# Designing a minibinder against a Lentisphaera protein

The target is the organic solvent tolerance-like N-terminal domain-containing protein from Lentisphaera.

Target sequence: MRFSFLLIIFIFSAQAETQLKIKNARYSEVDETGFKKMDLIADEARLYGQDIKLANYTLNIYQKKGTPVVVKSPSCFYDQSTQKIKSTEKVNITFNEGKIDGVGYDVAVNQQNIRIRSQVKAVFKVSKEEKKK

Starting binder: DEWIYLEFEFPARRDDDDEDDGPEFVQPDAGRSLEETRDALRFLLAAAERNPSLGWFRNFLERADRAVEEQLRRLQ

Predicted complex (target, then binder):
């Protein structure tokens, strides 16, 4: 009989339930086919039960057909159960077809929707290929 | 490539709701008419049905289109 495996159980229990603080946090999500649909990279993550506070983070949203959507912000709250991000901070969003800056935002990953509440400044790159008549 | 610059003014706090206030006003890019801006928004909305990256902003683009349409109606 060995004592070493009891230490592993203690570490797991202590870190999973309280104000766990993770530096240089990385998280990713795959769909049922194994396709990576998002990842999160943050300088710091704090866990409060179902809620995660991210500091200085980048969210990459991947599309099977399309280019990634990249969201950057000083902070947000991420709800693991609903896969929703909410923040009152500034946000910068970049993608192949443009960029958006604003203040206050929500990302609903499962609903594939991003909402920006105020001070929105958006630039879209529009192709005029139909002008070749 | 040609760029569409869309700037929304957020209204002053006239009501106390936390309701989603969408754009009230679309400021066209310099040298672009309001009608050209509407045409570009409608192109982007159509592209959003085919392009998943743009699809994430469909609601945003729909609100901007409604704002531009209202602005155009007021000019007639």
């Amino acid at each position: 009989m060995r004592f070493s495996f009891l230490l592993i159980i203690f570490i797991f229990s202590a870190q999973a339930e309280t104000q766990l603080k993770i530096k240089n946090a990385r998280y990713s999500e795959v769909d049922e086919t194994g396709f990576k649909k998002m990842d999160l990279i943050a300088d710091e993550a704090r866990l409060y039960g179902q809620d995660i506070k991210l500091a200085n983070y980048t969210l990459n949203i991947y599309q099977k057909k399309g280019t990634p959507v990249v969201v950057k912000s000083p902070s947000c709250f991420y709800d693991q159960s609903t896969q929703k991000i909410k923040s009152t901070e500034k946000v910068n969003i970049t993608f192949n077809e443009g960029k958006i800056d604003g203040v206050g935002y929500d990302v609903a990953v499962n609903q594939q929707n991003i909402r920006i509440r105020s001070q929105v400044k958006a630039v879209f790159k529009v192709s005029k290929e139909e002008k070749k008549k | 490539d040609e760029w569409i610059y869309l700037e929304f003014e957020f209204p002053a706090r006239r009501d106390d709701d936390d309701e989603d206030d969408g754009p009230e006003f679309v400021q066209p890019d310099a040298g672009r008419s309001l009608e050209e801006t509407r045409d570009a928004l409608r192109f982007l909305l159509a592209a959003a049905e085919r392009n998943p990256s743009l699809g994430w902003f469909r609601n945003f683009l729909e609100r901007a289109d409604r704002a531009v349409e209202e602005q155009l109606r007021r000019l007639q």

All structures here are computer models, and every effect on binding is predicted from them rather than measured.

## The second helix and the strand

What happens when the binder's second helix takes L54→K and F60→R?

Result: The modelled interface deteriorates sharply. In the starting design, L54 rests against target F95, E97 and F124, and F60 against target V120. The variant cannot be placed reliably, plausibly because charged side chains are costly to bury on this largely hydrophobic surface.

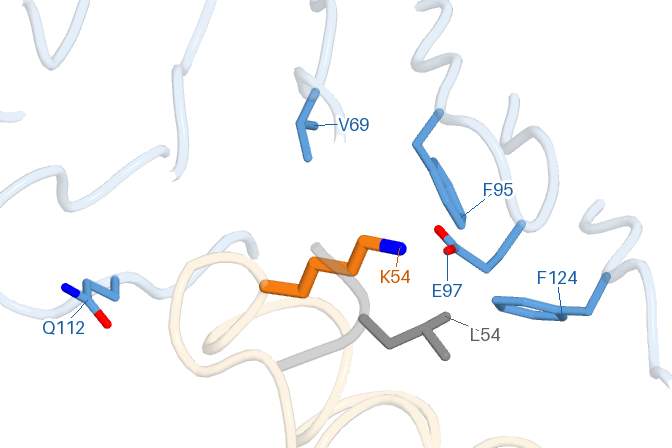
L54→K overlaid on the earlier pose near target F95, E97 and F124, with the old side chain gray, the new one orange and target residues blue. In every panel, a dashed line is a polar contact in that particular model; only those that persist from model to model count as bonds in the text.

How does the binder fare with F10→Y in its strand and L54→H?

Result: It comes out behind in the prediction. No dependable pose emerges to show what becomes of F10's contacts with target R117 and S118. Both mutations add polarity, and histidine may suit the target's aromatic rings less well than leucine, but either could be responsible.

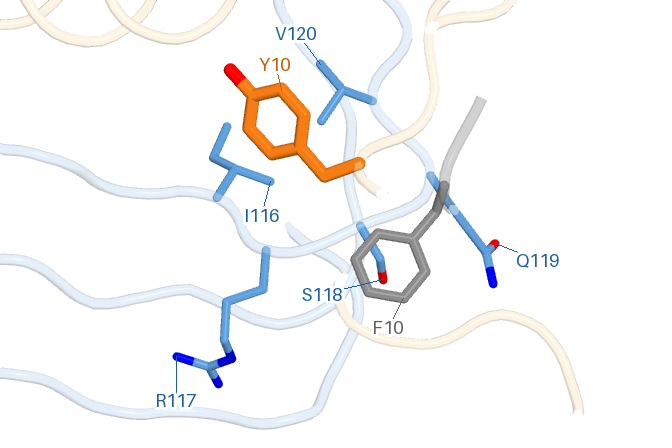
F10→Y beside target R117, S118 and Q119.

What do E2→R, in the binder's opening loop, and F60→W do together?

Result: The prediction is essentially unchanged, and the starting design remains the incumbent. R2 keeps the backbone hydrogen bond to target V126 but loses the salt bridge to K128. W60 still touches target V120, extends to I100, R115 and I116, and hydrogen-bonds to the I116 backbone. Gain and loss may cancel.

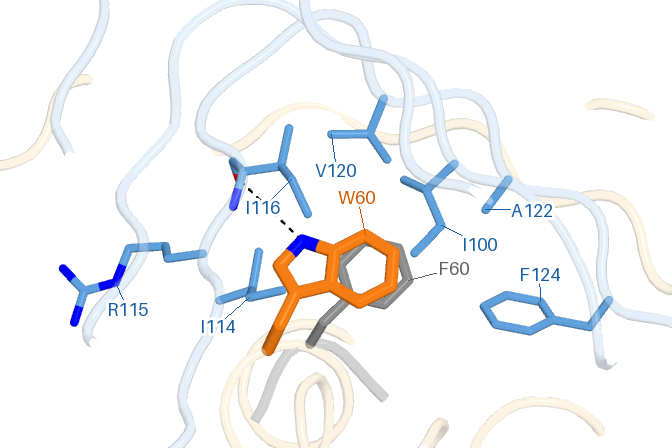
F60→W among target I100, R115, I116 and V120.

What follows from E2→D with F57→W in the second helix?

Result: The pair is expected to hurt. Binder F57 sits among target I93, F95, I100 and I114, where a larger ring may not fit, and the shorter aspartate may struggle to reach target K128. With the variant's pose uncertain, neither explanation can be checked.

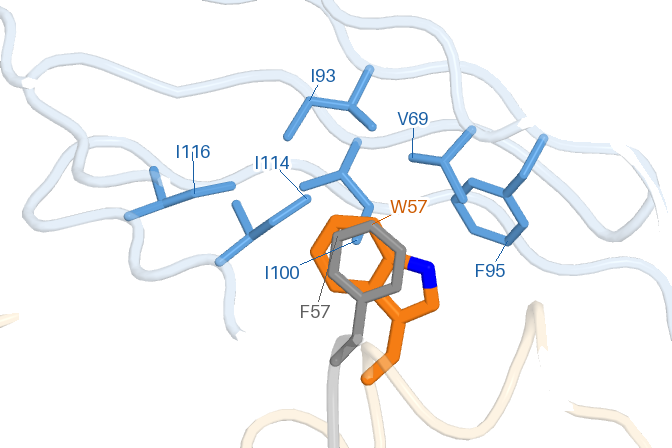
F57→W among target I93, F95, I100 and I114.

How does the binder respond to F10→L and the loop mutation E19→D?

Result: The modelled interface improves, and this variant becomes the incumbent. Where F10 lay against target R117 and S118, L10 packs against V120 and forms a backbone hydrogen bond with it. The pose shifts, and the binder's strand now pairs two residues further along the target's. Position 19 has no lasting target contact either way, so leucine is the likelier cause, though it is not tested alone.

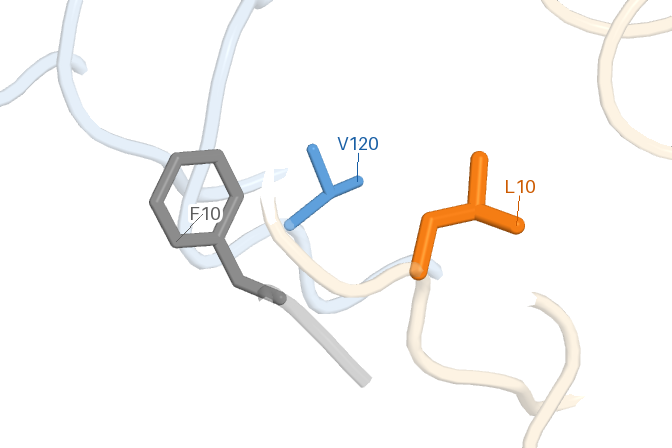
F10→L beside target V120, with the old binder overlaid on the new pose.

## The binder's N-terminus and helix contacts

What is the effect of W3→S in the opening loop and S53→T in the second helix?

Result: The predicted effect is positive, and both mutations are carried forward. S3 keeps contact with target K125 while giving up V126 and S127. The incumbent's S53 only grazed the target, whereas T53 hydrogen-bonds to target Q63 and the T67 backbone and leans on F95. Binder W56 also gains a hydrogen bond to target Q63. Threonine offers both a hydroxyl and a methyl group, which may suit this mixed surface, although W3→S could contribute too.

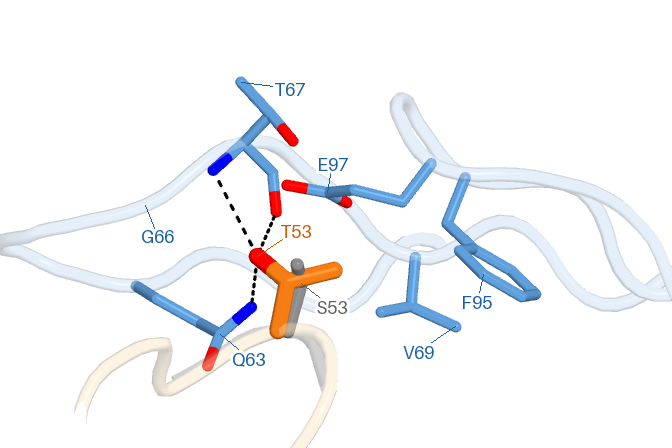
S53→T near target Q63, T67 and F95.

What does I4→Y do at the start of the binder's strand?

Result: This lone mutation is computed to be favorable, giving a new incumbent. Y4 retains the backbone hydrogen bond to target V126 and the contact with K128, and adds packing against V126. The broad ring probably covers the valine and the lysine's hydrocarbon stem better. Elsewhere, binder F43 reaches target S127, and binder F57 reaches target F124.

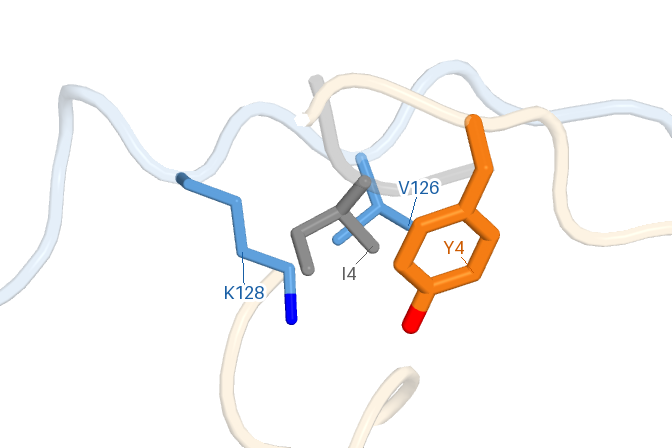
I4→Y beside target V126 and K128, with the old binder overlaid on the new pose.

## Around binder positions 5 and 56

How do A12→G, in a binder loop, and W56→M, in the second helix, affect the interface?

Result: The variant falls behind the incumbent in the prediction. A12 only brushed target Q119, and G12 has no stable contact. M56 keeps target I61, Q112 and I114 and adds V69, but loses V109, N113 and the hydrogen bond to Q63. Binder T53 loses its bond to that glutamine too. Methionine lacks tryptophan's broad face and ring NH, which could explain the loss.

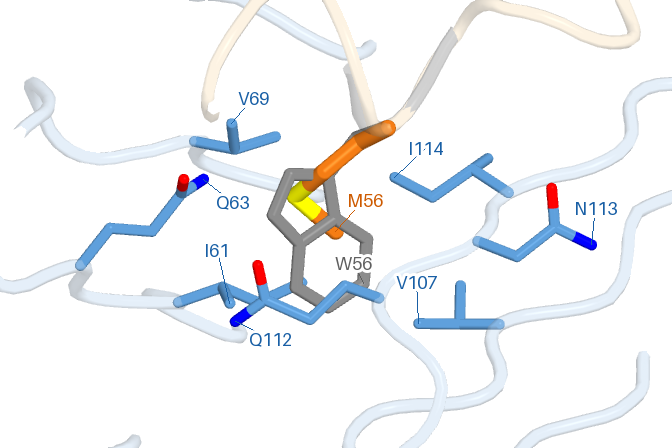
W56→M among target I61, Q63, Q112 and I114.

What if W56→M is paired with Y5→M in the strand?

Result: This combination is computed to be unfavorable. M5 touches target V123 and K125, just as Y5 did. M56 makes the same exchange of contacts as before, the binder's hydrogen bonds to target Q63 again disappear, and binder L10 loses its backbone bond to target Q119. Suspicion falls on the shared mutation at position 56.

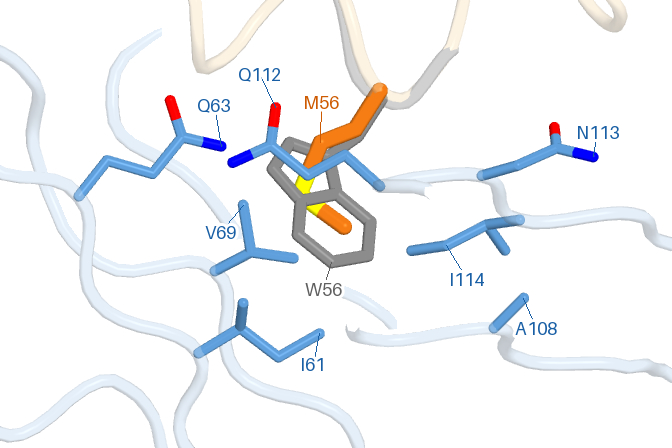
W56→M near target I61, Q63, V69 and N113.

What comes of Y5→M with A46→E in the binder's first helix?

Result: The predicted effect is neutral, and the incumbent stays. M5 again preserves the contacts with target V123 and K125, while neither residue at position 46 holds a contact with the target. Position 5 apparently does not need an aromatic ring.

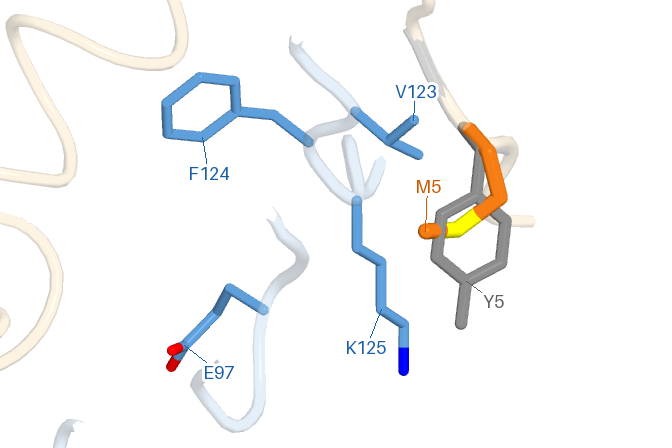
Y5→M beside target V123 and K125.

What does W56→M do alone?

Result: The modelled interface deteriorates. M56 again trades target V109, N113 and the Q63 hydrogen bond for V69. More distant contacts go too: binder Y4 with target K128, binder L10 with the target Q119 backbone, and binder F57 with target F124. Replacing this tryptophan is enough to incur a penalty, perhaps because it helps seat the whole binder.

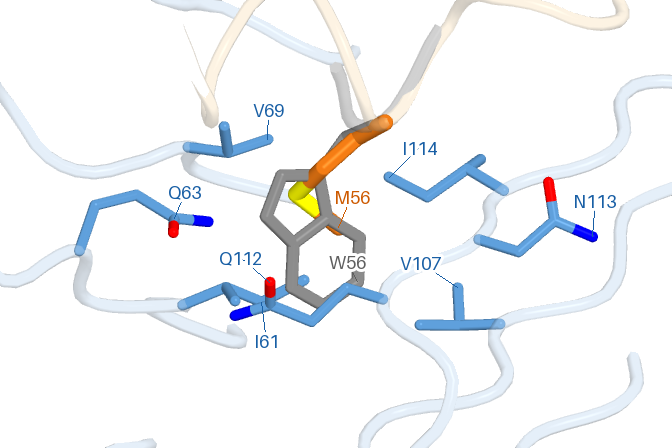
W56→M near target Q63, V69, N113 and I114.

How does the binder fare with Y4→F and W56→I?

Result: It comes out far behind in the prediction. F4 holds on to target V126 but loses K128. I56 gains target V69 while losing I61, V109 and the Q63 hydrogen bond, so the short, branched side chain probably fills tryptophan's space poorly. Binder E9 gains a salt bridge to target K121, but binder R13 approaches the like-charged target R115. The penalty cannot be divided between the mutations.

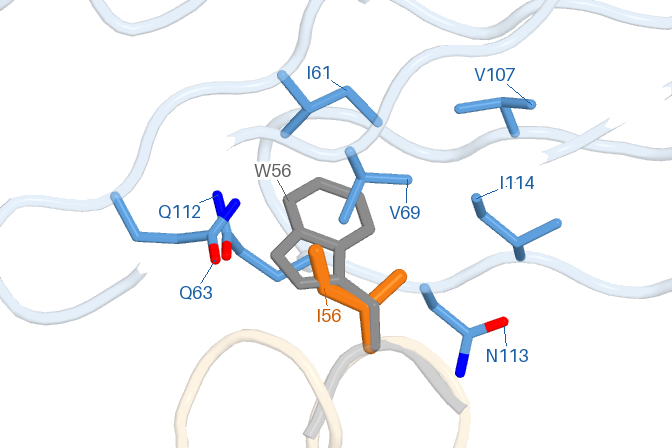
W56→I among target I61, Q63, V69 and Q112.

## Along the strand pairing

What happens with F8→Y in the strand and T53→Q in the second helix?

Result: The predicted effect is strongly negative. The incumbent's F8 lies against target A122 and F124, where an added hydroxyl might lack a partner. Glutamine may be too long to reproduce T53's bonds to target Q63 and T67. These remain guesses, since the model finds no convincing placement.

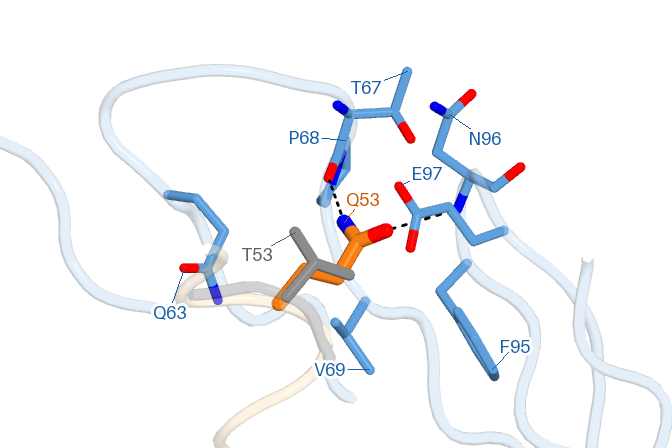
T53→Q near target Q63, T67 and F95.

What about F8→R together with N59→Y in the second helix?

Result: These mutations are expected to hurt considerably. R8 abandons target A122 and F124, pairing instead with V120 and hydrogen-bonding to the R117 backbone. Binder L6 also loses its backbone bond to target F124. Y59 exchanges a hydrogen bond with target N113 for packing against R115. The strand seems to slip, consistent with position 8 preferring a nonpolar side chain, though Y59 may share the blame.

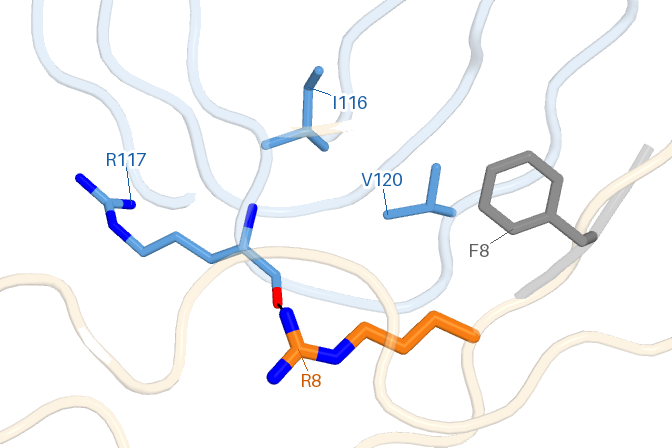
F8→R near target R117 and V120, with the old binder overlaid on the new pose.

How does the strand take L6→I and L10→T?

Result: The modelled interface deteriorates badly. I6 loses the backbone bond to target F124 and scarcely reaches the target. T10 hydrogen-bonds to the target Q119 backbone but loses both pairing and packing with V120. Between them, binder F8 loses target F124. Although these branched residues generally suit strands, here they may fit the neighboring side chains less well than leucine.

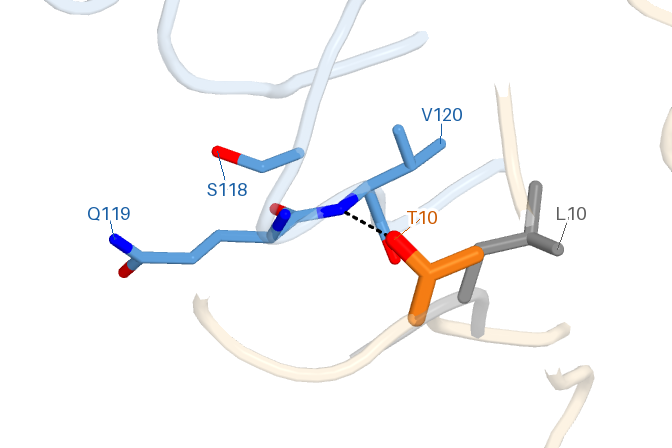
L10→T beside target S118, Q119 and V120.

What is the effect of L6→Y with A40→W in the first helix?

Result: The pair is computed to be highly unfavorable. Y6 keeps the backbone bond to target F124, and W40 packs against target V126 and K131, where alanine only skimmed V126. However, binder Y4 loses its packing on target V126, binder F43 loses target S127, and binder L10 loses its bond to target Q119. The added bulk may displace established contacts.

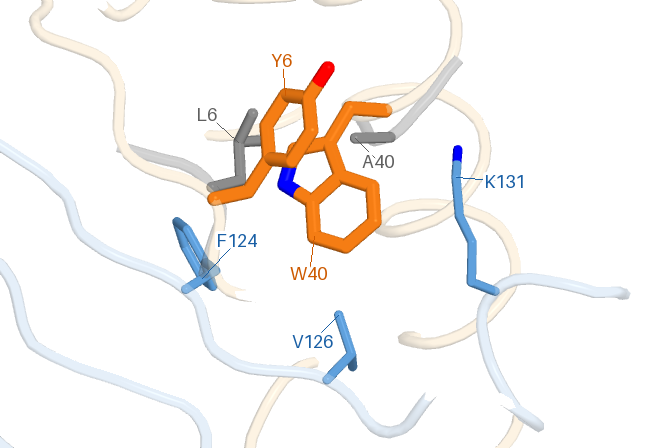
L6→Y and A40→W near target F124, V126 and K131.

What follows from E2→K in the opening loop and E9→R in the strand?

Result: The variant lands well behind in the prediction. The binder's E2 lay against target K128 and its E9 against target K121, whereas the replacements make only glancing contact. Binder Y4 also loses its packing on target V126. Reversing both charges probably creates repulsion from this lysine-rich stretch.

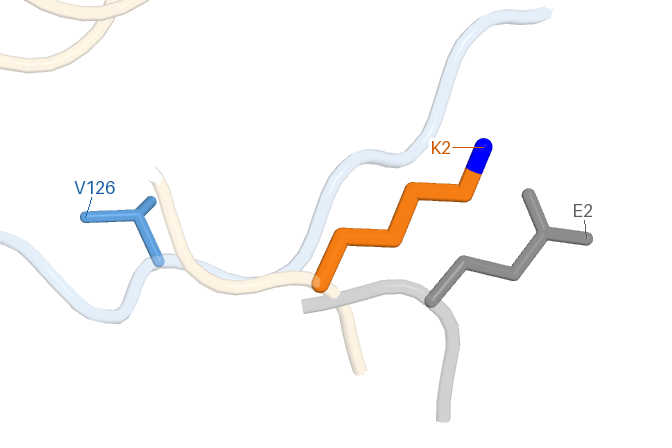
E2→K near target V126, with the old binder overlaid on the new pose.

## The whole interface

The best design carries W3→S, I4→Y, F10→L, E19→D and S53→T. It comes out far ahead of the starting binder in the prediction, and its interface is modelled with confidence.

Final binder: DESYYLEFELPARRDDDDDDDGPEFVQPDAGRSLEETRDALRFLLAAAERNPTLGWFRNFLERADRAVEEQLRRLQ

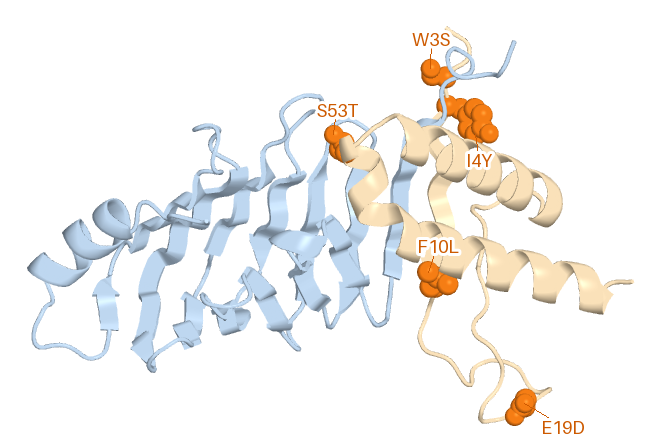
The final complex, with the target pale blue, the binder pale orange and side chains that differ from the start as orange spheres.

The predictions favor a binder strand that pairs with target Q119 to V126 through binder Y4, L6, F8 and L10. Tyrosine does better than isoleucine at position 4. The preferences for leucine at 6 and 10 and phenylalanine at 8 are less certain, since they rest on paired mutations. Position 5 appears to accept methionine, while acidic residues at 2 and 9 complement the target's lysines.

On the second helix, the best-supported preference is tryptophan at 56, spanning target I61, V109 and Q112 to I114 and hydrogen-bonding to Q63. Beside it, the models favor a small hydroxyl-bearing T53 and hydrophobic L54, F57 and F60 over the target surface formed by F95, I100 and F124, with tryptophan apparently tolerated at 60.

The predictions argue against smaller aliphatic residues at binder position 56. More tentatively, they discourage polar or charged substitutions in the hydrophobic contacts, extra bulk at 6, 40 and 57, and positive charges at 2 and 9 together.